A methionine on one helix of the sulfurtransferase complex subunit TusD, from Colwelliaceae, is the landmark of this site. It sits in a hydrophobic patch flanked by two basic side chains and a β-strand, and the binder is a 116-residue nanobody. All structures and binding effects here are computed, and however plausible, none has been measured.

Target: MSVYTLVVTTPPHQNNTATALEFAQATLAAGHTINGIFFYRDGVLNASKLTAMPSDELQAISAFVKLNEDHQVPLHLCITAGEKRGLTDDQQTMNIHSAFTVSGLGEMVELSTNADKVIQL

Starting nanobody: QVQLQESGGGLVQPGGSLRLSCAASGDIFRILVRGWYRQSPGKQRELVATIDNDDNTDHVYSVKGRFTISRENAKNAWYLQMNSLKPEDTGVYYCHALVIGYSISWGQGTQVTVSS

Folding the sequences together gives this model.
């Protein structure tokens, strides 16, 4: 059993995001734990309530939320990356799904300190 | 693996300054985040400052405005400029690197003592 921190850098419409979800699901099914997923750079777009994916495509945001709900996997959104992409401002996080926690770069480091492996997807 | 070596610690009076340096060698191209932790006697290790490959920084609240993290890619090095030092800044300072595929690499630590 190992503790993983995942760093997701791709938006919901890219194939690597599907790979990240498959990796997370397989990791949990194998009896490992994920102490957090840190959404970094373009990965912050996975937290946007404004994203509308066609119903026949991967529903990445719902899939990440389900990991949080079913397995208690914390979802951390990089505050700087969110601000640079117009998802957050200092006063409001209205465009961010409530399952995500807005966090600084220091939280990625803290998660990694308590993990056996850090995987960037 | 990545090997890290700190330098620049020492004894300084309150209000003084120090600059810590961290030199990295080994698998340096997989480093995602660089930074500094500190540990005071009898206390838990705490994150002091971080910097990523895009030069975004984060500092613990108690050092904001006094400490500045920076990096120099050509030397595979990063720095902590510590100004307006206080006795509560006393501790062992560790540089660290978050390496893709691993959790964290640590240096051996450098002592910073702020005292009259």
């Amino acid at each position: 059993m190992s503790v993983y921190t995942l760093v997701v850098t791709t938006p919901p419409h890219q194939n690597n995001t599907a790979t990240a979800l498959e990796f997370a699901q397989a990791t949990l099914a194998a009896g490992h734990t994920i102490n957090g997923i840190f959404f970094y750079r373009d990965g912050v777009l996975n937290a946007s309530k404004l994203t509308a994916m066609p119903s026949d495509e991967l529903q990445a945001i719902s899939a990440f939320v389900k990991l949080n709900e079913d397995h208690q996997v914390p979802l951390h959104l990089c505050i700087t990356a969110g601000e640079k992409r117009g998802l957050t401002d200092d006063q409001q996080t209205m465009n961010i799904h409530s399952a995500f926690t807005v966090s600084g770069l220091g939280e990625m480091v803290e998660l990694s300190t308590n993990a056996d492996k850090v995987i960037q997807l | 693996q990545v090997q890290l070596q700190e330098s620049g610690g020492g004894l300084v009076q309150p209000g003084g300054s120090l600059r810590l340096s961290c030199a990295a060698s080994g698998d340096i191209f997989r480093i995602l985040v660089r930074g500094w932790y500190r540990q005071s006697p009898g206390k838990q290790r705490e994150l002091v400052a971080t910097i990523d490959n895009d030069d975004n920084t984060d500092h613990v609240y108690s050092v904001k405005g006094r400490f500045t993290i920076s990096r120099e890619n050509a030397k595979n090095a990063w720095y902590l400029q510590m100004n307006s030092l206080k006795p509560e800044d006393t501790g062992v300072y560790y540089c660290h690197a978050l390496v893709i595929g691993y959790s964290i690499s640590w240096g051996q630590g450098t002592q910073v003592t702020v005292s009259s």

Numbering is sequential along each chain, rather than by an antibody scheme. The target's patch comprises L105, M108 and V109, its basic residues are R41 and K84, and its strand carries V118. Replacements are always in the binder.

The first candidate is L98V/S103G in CDR3, where L98 rests on target M108, S112 and V118, and S103 on target D116. Predicted binding is improved, making this the running best. V98 trades M108 for V109, G103 only grazes V118, and binder Y102 loses a backbone hydrogen bond to V118. The shorter valine may fit better between helix and strand, though neither change is isolated.

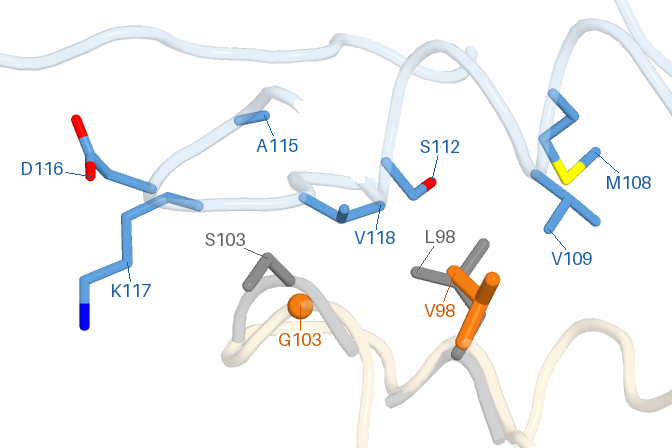
L98V/S103G near target M108, V109, S112, D116 and V118, with old side chains gray, new ones orange and target residues blue. Only one of the repeated predictions is pictured each time, with dashes for its possible hydrogen bonds; the description keeps to bonds found in a majority of the models.

In L32Y/Y102K, CDR1's L32 starts against target V7, Y40 and M108, while Y102 brushes the target from D116 to V118. The candidate scores far below the running best. Y32 loses Y40 and K102 remains peripheral, so the aromatic ring may be too bulky for the leucine's space.

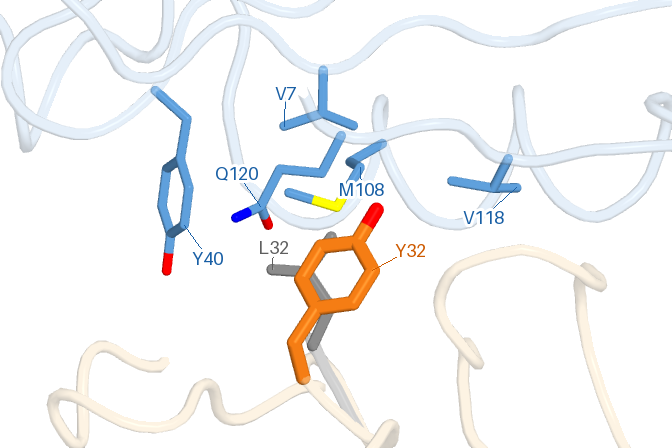
L32Y with target V7, Y40 and M108.

I28V/V98L changes a CDR1 residue with no lasting target contact and the valine lying on target V109, S112 and V118. It comes out behind in the prediction. V28 is equally detached, while L98 swaps V109 for M108, making position 98 the likelier cause.

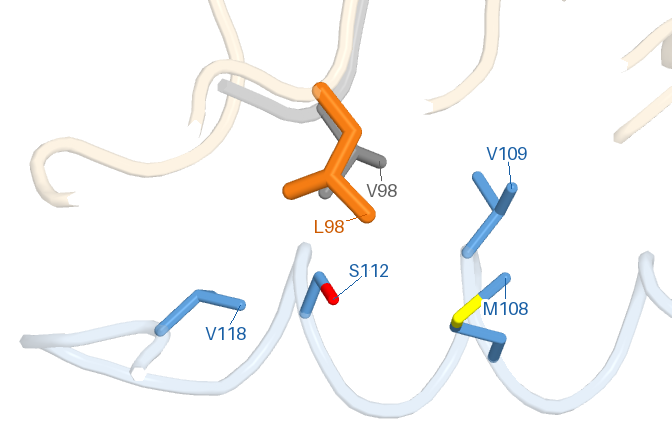
V98L with target M108, V109, S112 and V118.

D54E/I100F alters CDR2's salt bridge to target R41 and CDR3's contact with target Q120. The pair is computed to be unfavorable. Both interactions survive, but binder L32 loses V7 and M108, suggesting that the larger side chains disturb nearby packing.

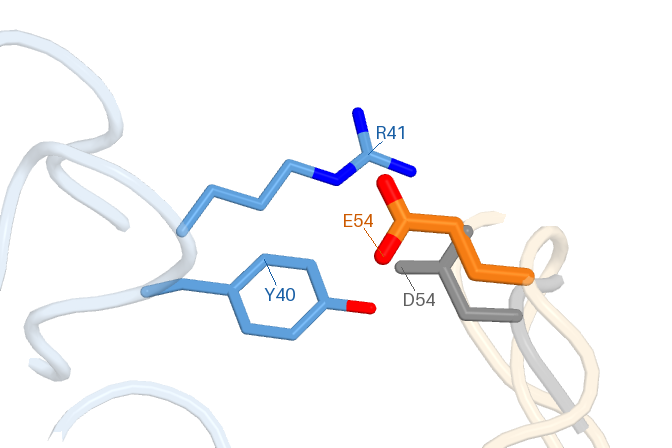
D54E beside target Y40 and R41.

L32M/V98L replaces the leucine on target V7, Y40 and M108 and the valine between helix and strand. Predicted binding is reduced. M32 adds Q120, but L98 again gives up V109 for M108, and binder V33 loses M108. Longer side chains may be competing for room around that methionine.

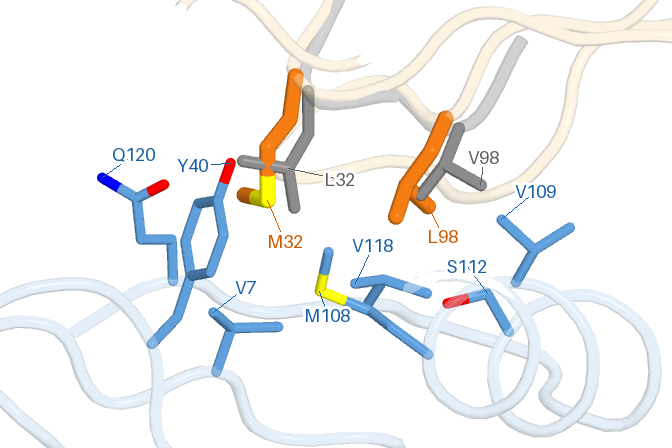
L32M/V98L among target V7, Y40, M108, V109 and Q120.

Next, D54G/Y102N changes the partner of target R41 and the tyrosine skimming the strand. This is predicted to be deleterious. G54 makes no stable contact and N102 only brushes D116; the missing salt bridge is a plausible cost.

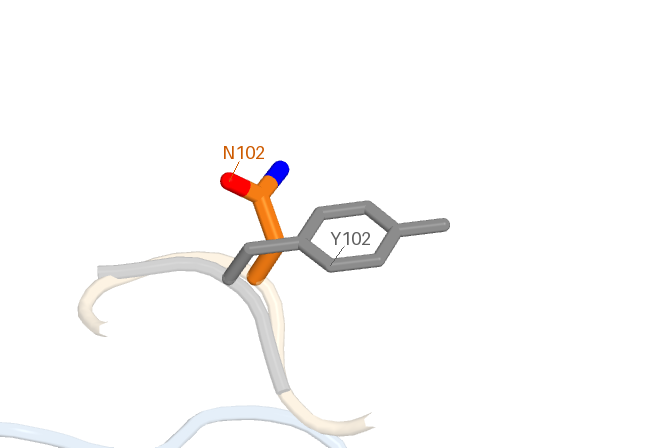
Y102N, with no target residue near enough to be drawn.

N53Y/G103F involves two marginal contacts, CDR2's N53 with target R41 and G103 with target V118. The candidate falls far behind in the prediction. Y53 stays marginal, F103 meets D116, and binder V33 and T50 regain V109. These contacts do not explain the drop.

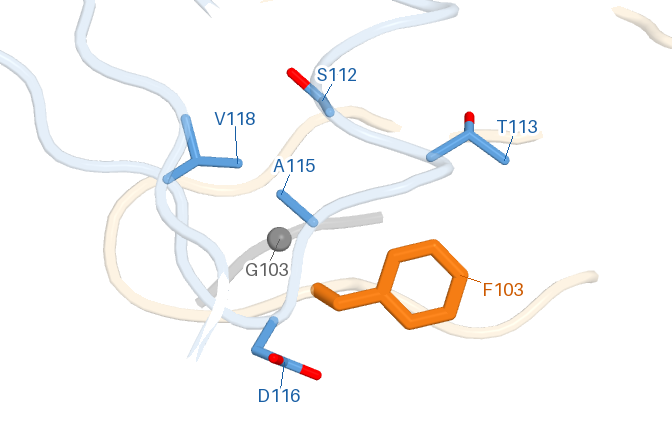
G103F near target S112, T113, D116 and V118.

For V33M/N56D, CDR1's V33 touches target M108, while CDR2's N56 lies on target T80 and hydrogen-bonds to K84. Predicted binding is improved, and both replacements join the running best. M33 spans L105, M108 and V109, and D56 forms a salt bridge with K84. Binder T50 also gains V109, and D58 a hydrogen bond to the L105 backbone. Fuller hydrophobic coverage and charge pairing could both contribute.

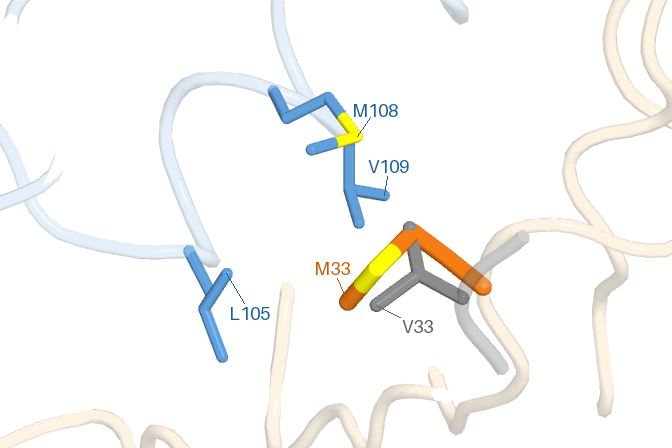
V33M against target L105, M108 and V109.

D52Y/Y102M pairs the peripheral tyrosine with CDR2's D52, which hydrogen-bonds to target Y40 and sits against Y40 and L105. It scores far below the running best. Y52 bonds to Q120 instead and leaves L105, while M102 makes a backbone bond to V118. Binder L32 loses V7 and M108, and Y37 its bond to T113, as though the ring unseats the nanobody.

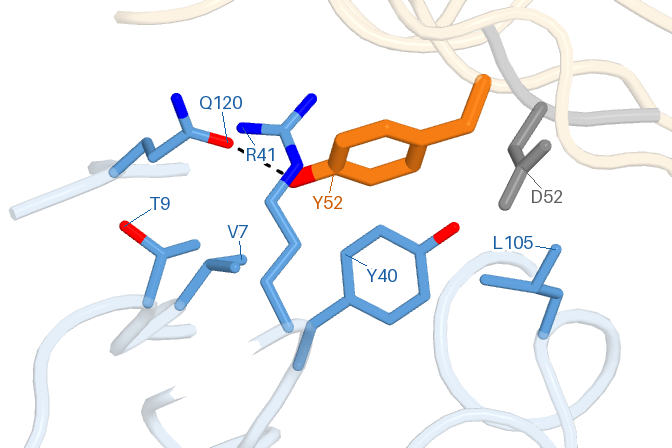
D52Y with target Y40, R41, L105 and Q120.

D56Q/V98L replaces the aspartate on target T80 and K84 and the valine on V109, S112 and V118. The computed effect is unfavorable. Neutral Q56 keeps only T80, and both L98 and the binder's framework L47 lose V109. Either the lost charge pair or poorer packing could be responsible.

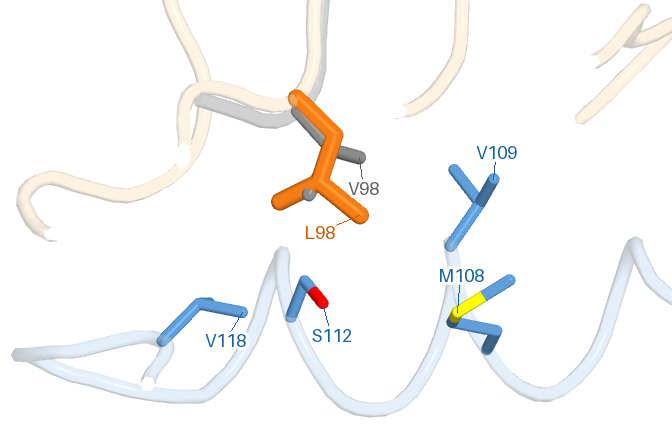
V98L facing target V109, S112 and V118.

In T50M/D54Y, CDR2's T50 covers target L105 and V109, and D54 pairs with R41. Predicted binding is greatly reduced. M50 keeps both contacts and Y54 lies against R41, whose salt bridge passes to binder D56. However, binder M33 loses V109, L47 loses G106 and Y37 its bond to T113, so added bulk may be lifting the binder off the helix.

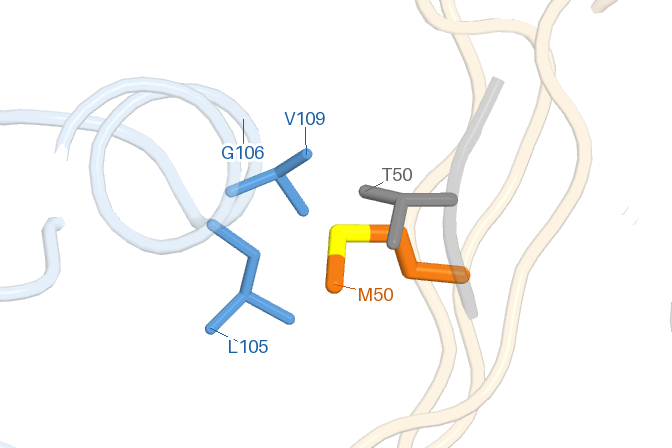
T50M over target L105, G106 and V109.

D54N/D58Y changes two CDR2 aspartates, one paired with target R41 and one hydrogen-bonded to the backbone of target L105 and G106. It comes out behind in the prediction. N54 hardly reaches R41, and Y58 merely rests on G106. A carboxylate suits the free backbone NH groups at a helix's start, an interaction tyrosine probably cannot reproduce here.

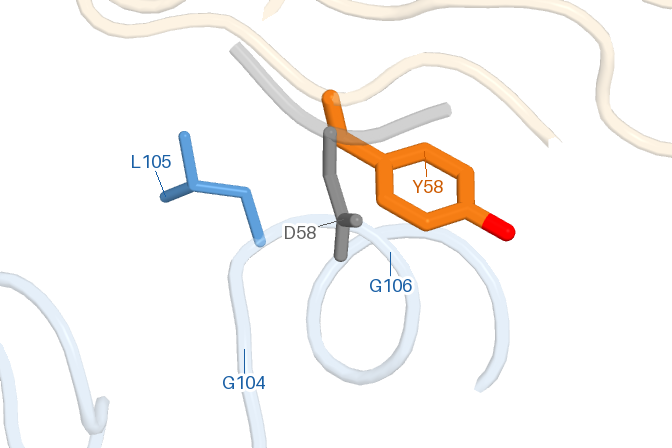
D58Y beside target G104, L105 and G106.

T57S/V98L combines a CDR2 threonine grazing target L105 with the valine on V109, S112 and V118. The candidate scores below the running best. S57 grazes L105 just as before, while binder L98 and L47 both lose V109. Leucine at 98 has now trailed with four different partners, which suggests a preference for valine.

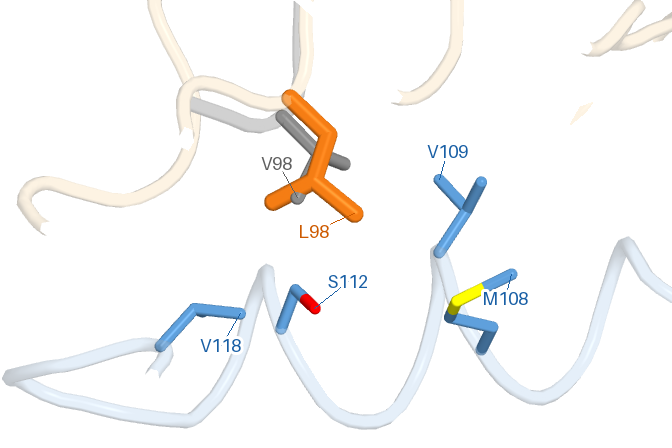
V98L near target M108, V109, S112 and V118.

M33I/D56N alters the methionine across target L105, M108 and V109 and the aspartate paired with K84. It is predicted to be deleterious. I33 touches the same trio, but N56 keeps only a hydrogen bond to K84, and binder T50 and D58 lose their hold on L105. The lost charge may matter, as may isoleucine's stiffer, branched shape.

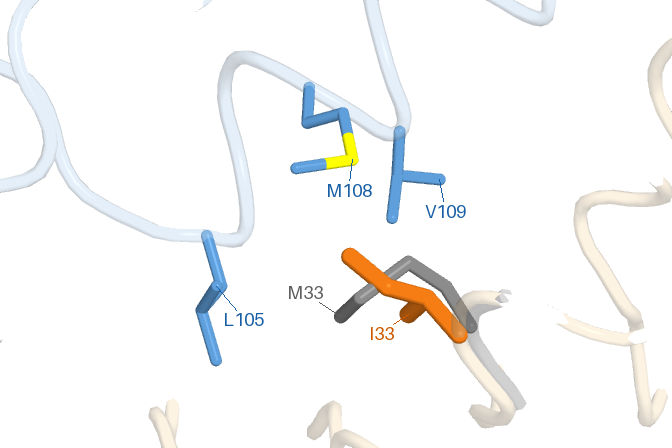
M33I against target L105, M108 and V109.

G101R/Y102Q sits at the CDR3 tip, where G101 bonds backbone to backbone with target V118 and Y102 skims the strand. Predicted binding is reduced. R101 keeps that bond, Q102 brushes only D116, and the binder's framework Y37 loses its hydrogen bond to E110. The arginine gains nothing and may cost the loop glycine's conformational freedom.

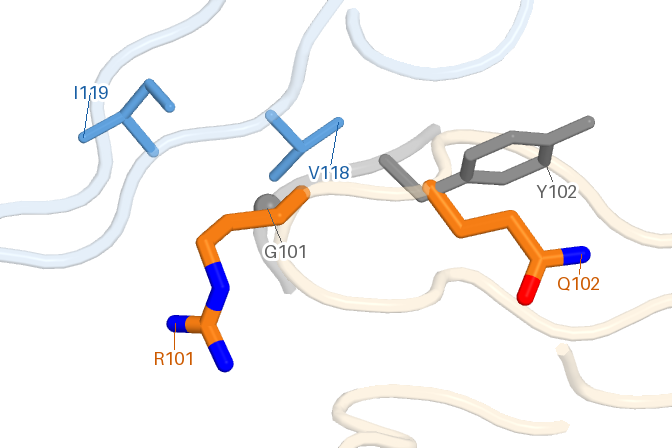
G101R/Y102Q alongside target V118 and I119.

D52P/Y102F replaces the aspartate on target Y40 and L105 and the lightly engaged tyrosine. This is computed to be strongly unfavorable. F102 stays peripheral, and P52 retains only L105. CDR2 contacts rearrange: D56 leaves T80 and gains R41, H59 meets T80, and T50 and D58 lose L105. Losing the bond to Y40, as with tyrosine at 52, is a likely cost, and proline may also distort the loop.

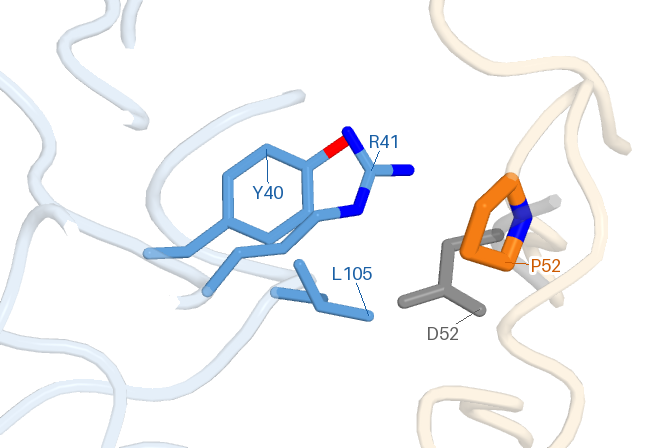
D52P with target Y40, R41 and L105.

G103S/I104V changes the CDR3 glycine grazing target V118 and the isoleucine on target T113. It comes out ahead in the prediction and becomes the running best. S103 restores the D116 contact, V104 touches S112 and T113, and binder H96 exchanges its V109 contact for a hydrogen bond to T113. The smaller valine may let the loop settle against the helix's end, though the two effects cannot be separated.

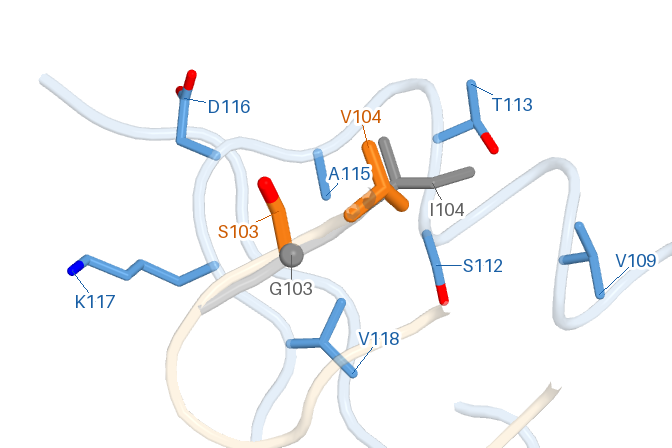
G103S/I104V near target S112, T113, D116 and V118.

That candidate is the overall best, carrying V33M/N56D/L98V/I104V, with serine back at 103. Its predicted binding is greatly improved over the start, and its interface is modelled with confidence.

Final nanobody: QVQLQESGGGLVQPGGSLRLSCAASGDIFRILMRGWYRQSPGKQRELVATIDNDDDTDHVYSVKGRFTISRENAKNAWYLQMNSLKPEDTGVYYCHAVVIGYSVSWGQGTQVTVSS

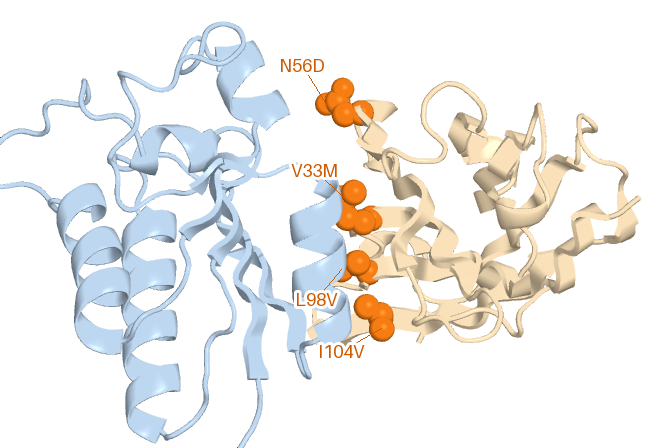
The final complex, with the target pale blue, the binder pale orange and side chains that differ from the start as orange spheres.

Because replacements came in pairs, single-position preferences remain inferences. The predictions favor well-fitted aliphatic side chains over the target's hydrophobic surface: binder L32 on V7 and M108, M33 across L105, M108 and V109, and compact valines at 98 and 104 near S112. Binder T50 and L47 complete the cover of V109, while Y37 hydrogen-bonds to E110 and T113.

Around that patch, they favor four CDR2 aspartates: D52 for target Y40, D54 for R41, D56 for K84 and D58 for the backbone of L105 and G106. In CDR3, they favor keeping G101 and Y102, whose backbones pair with target V118. They argue against neutralizing or enlarging those aspartates, returning leucine to 98, or adding bulk at 32, 50, 53 or 100 or a ring at 103.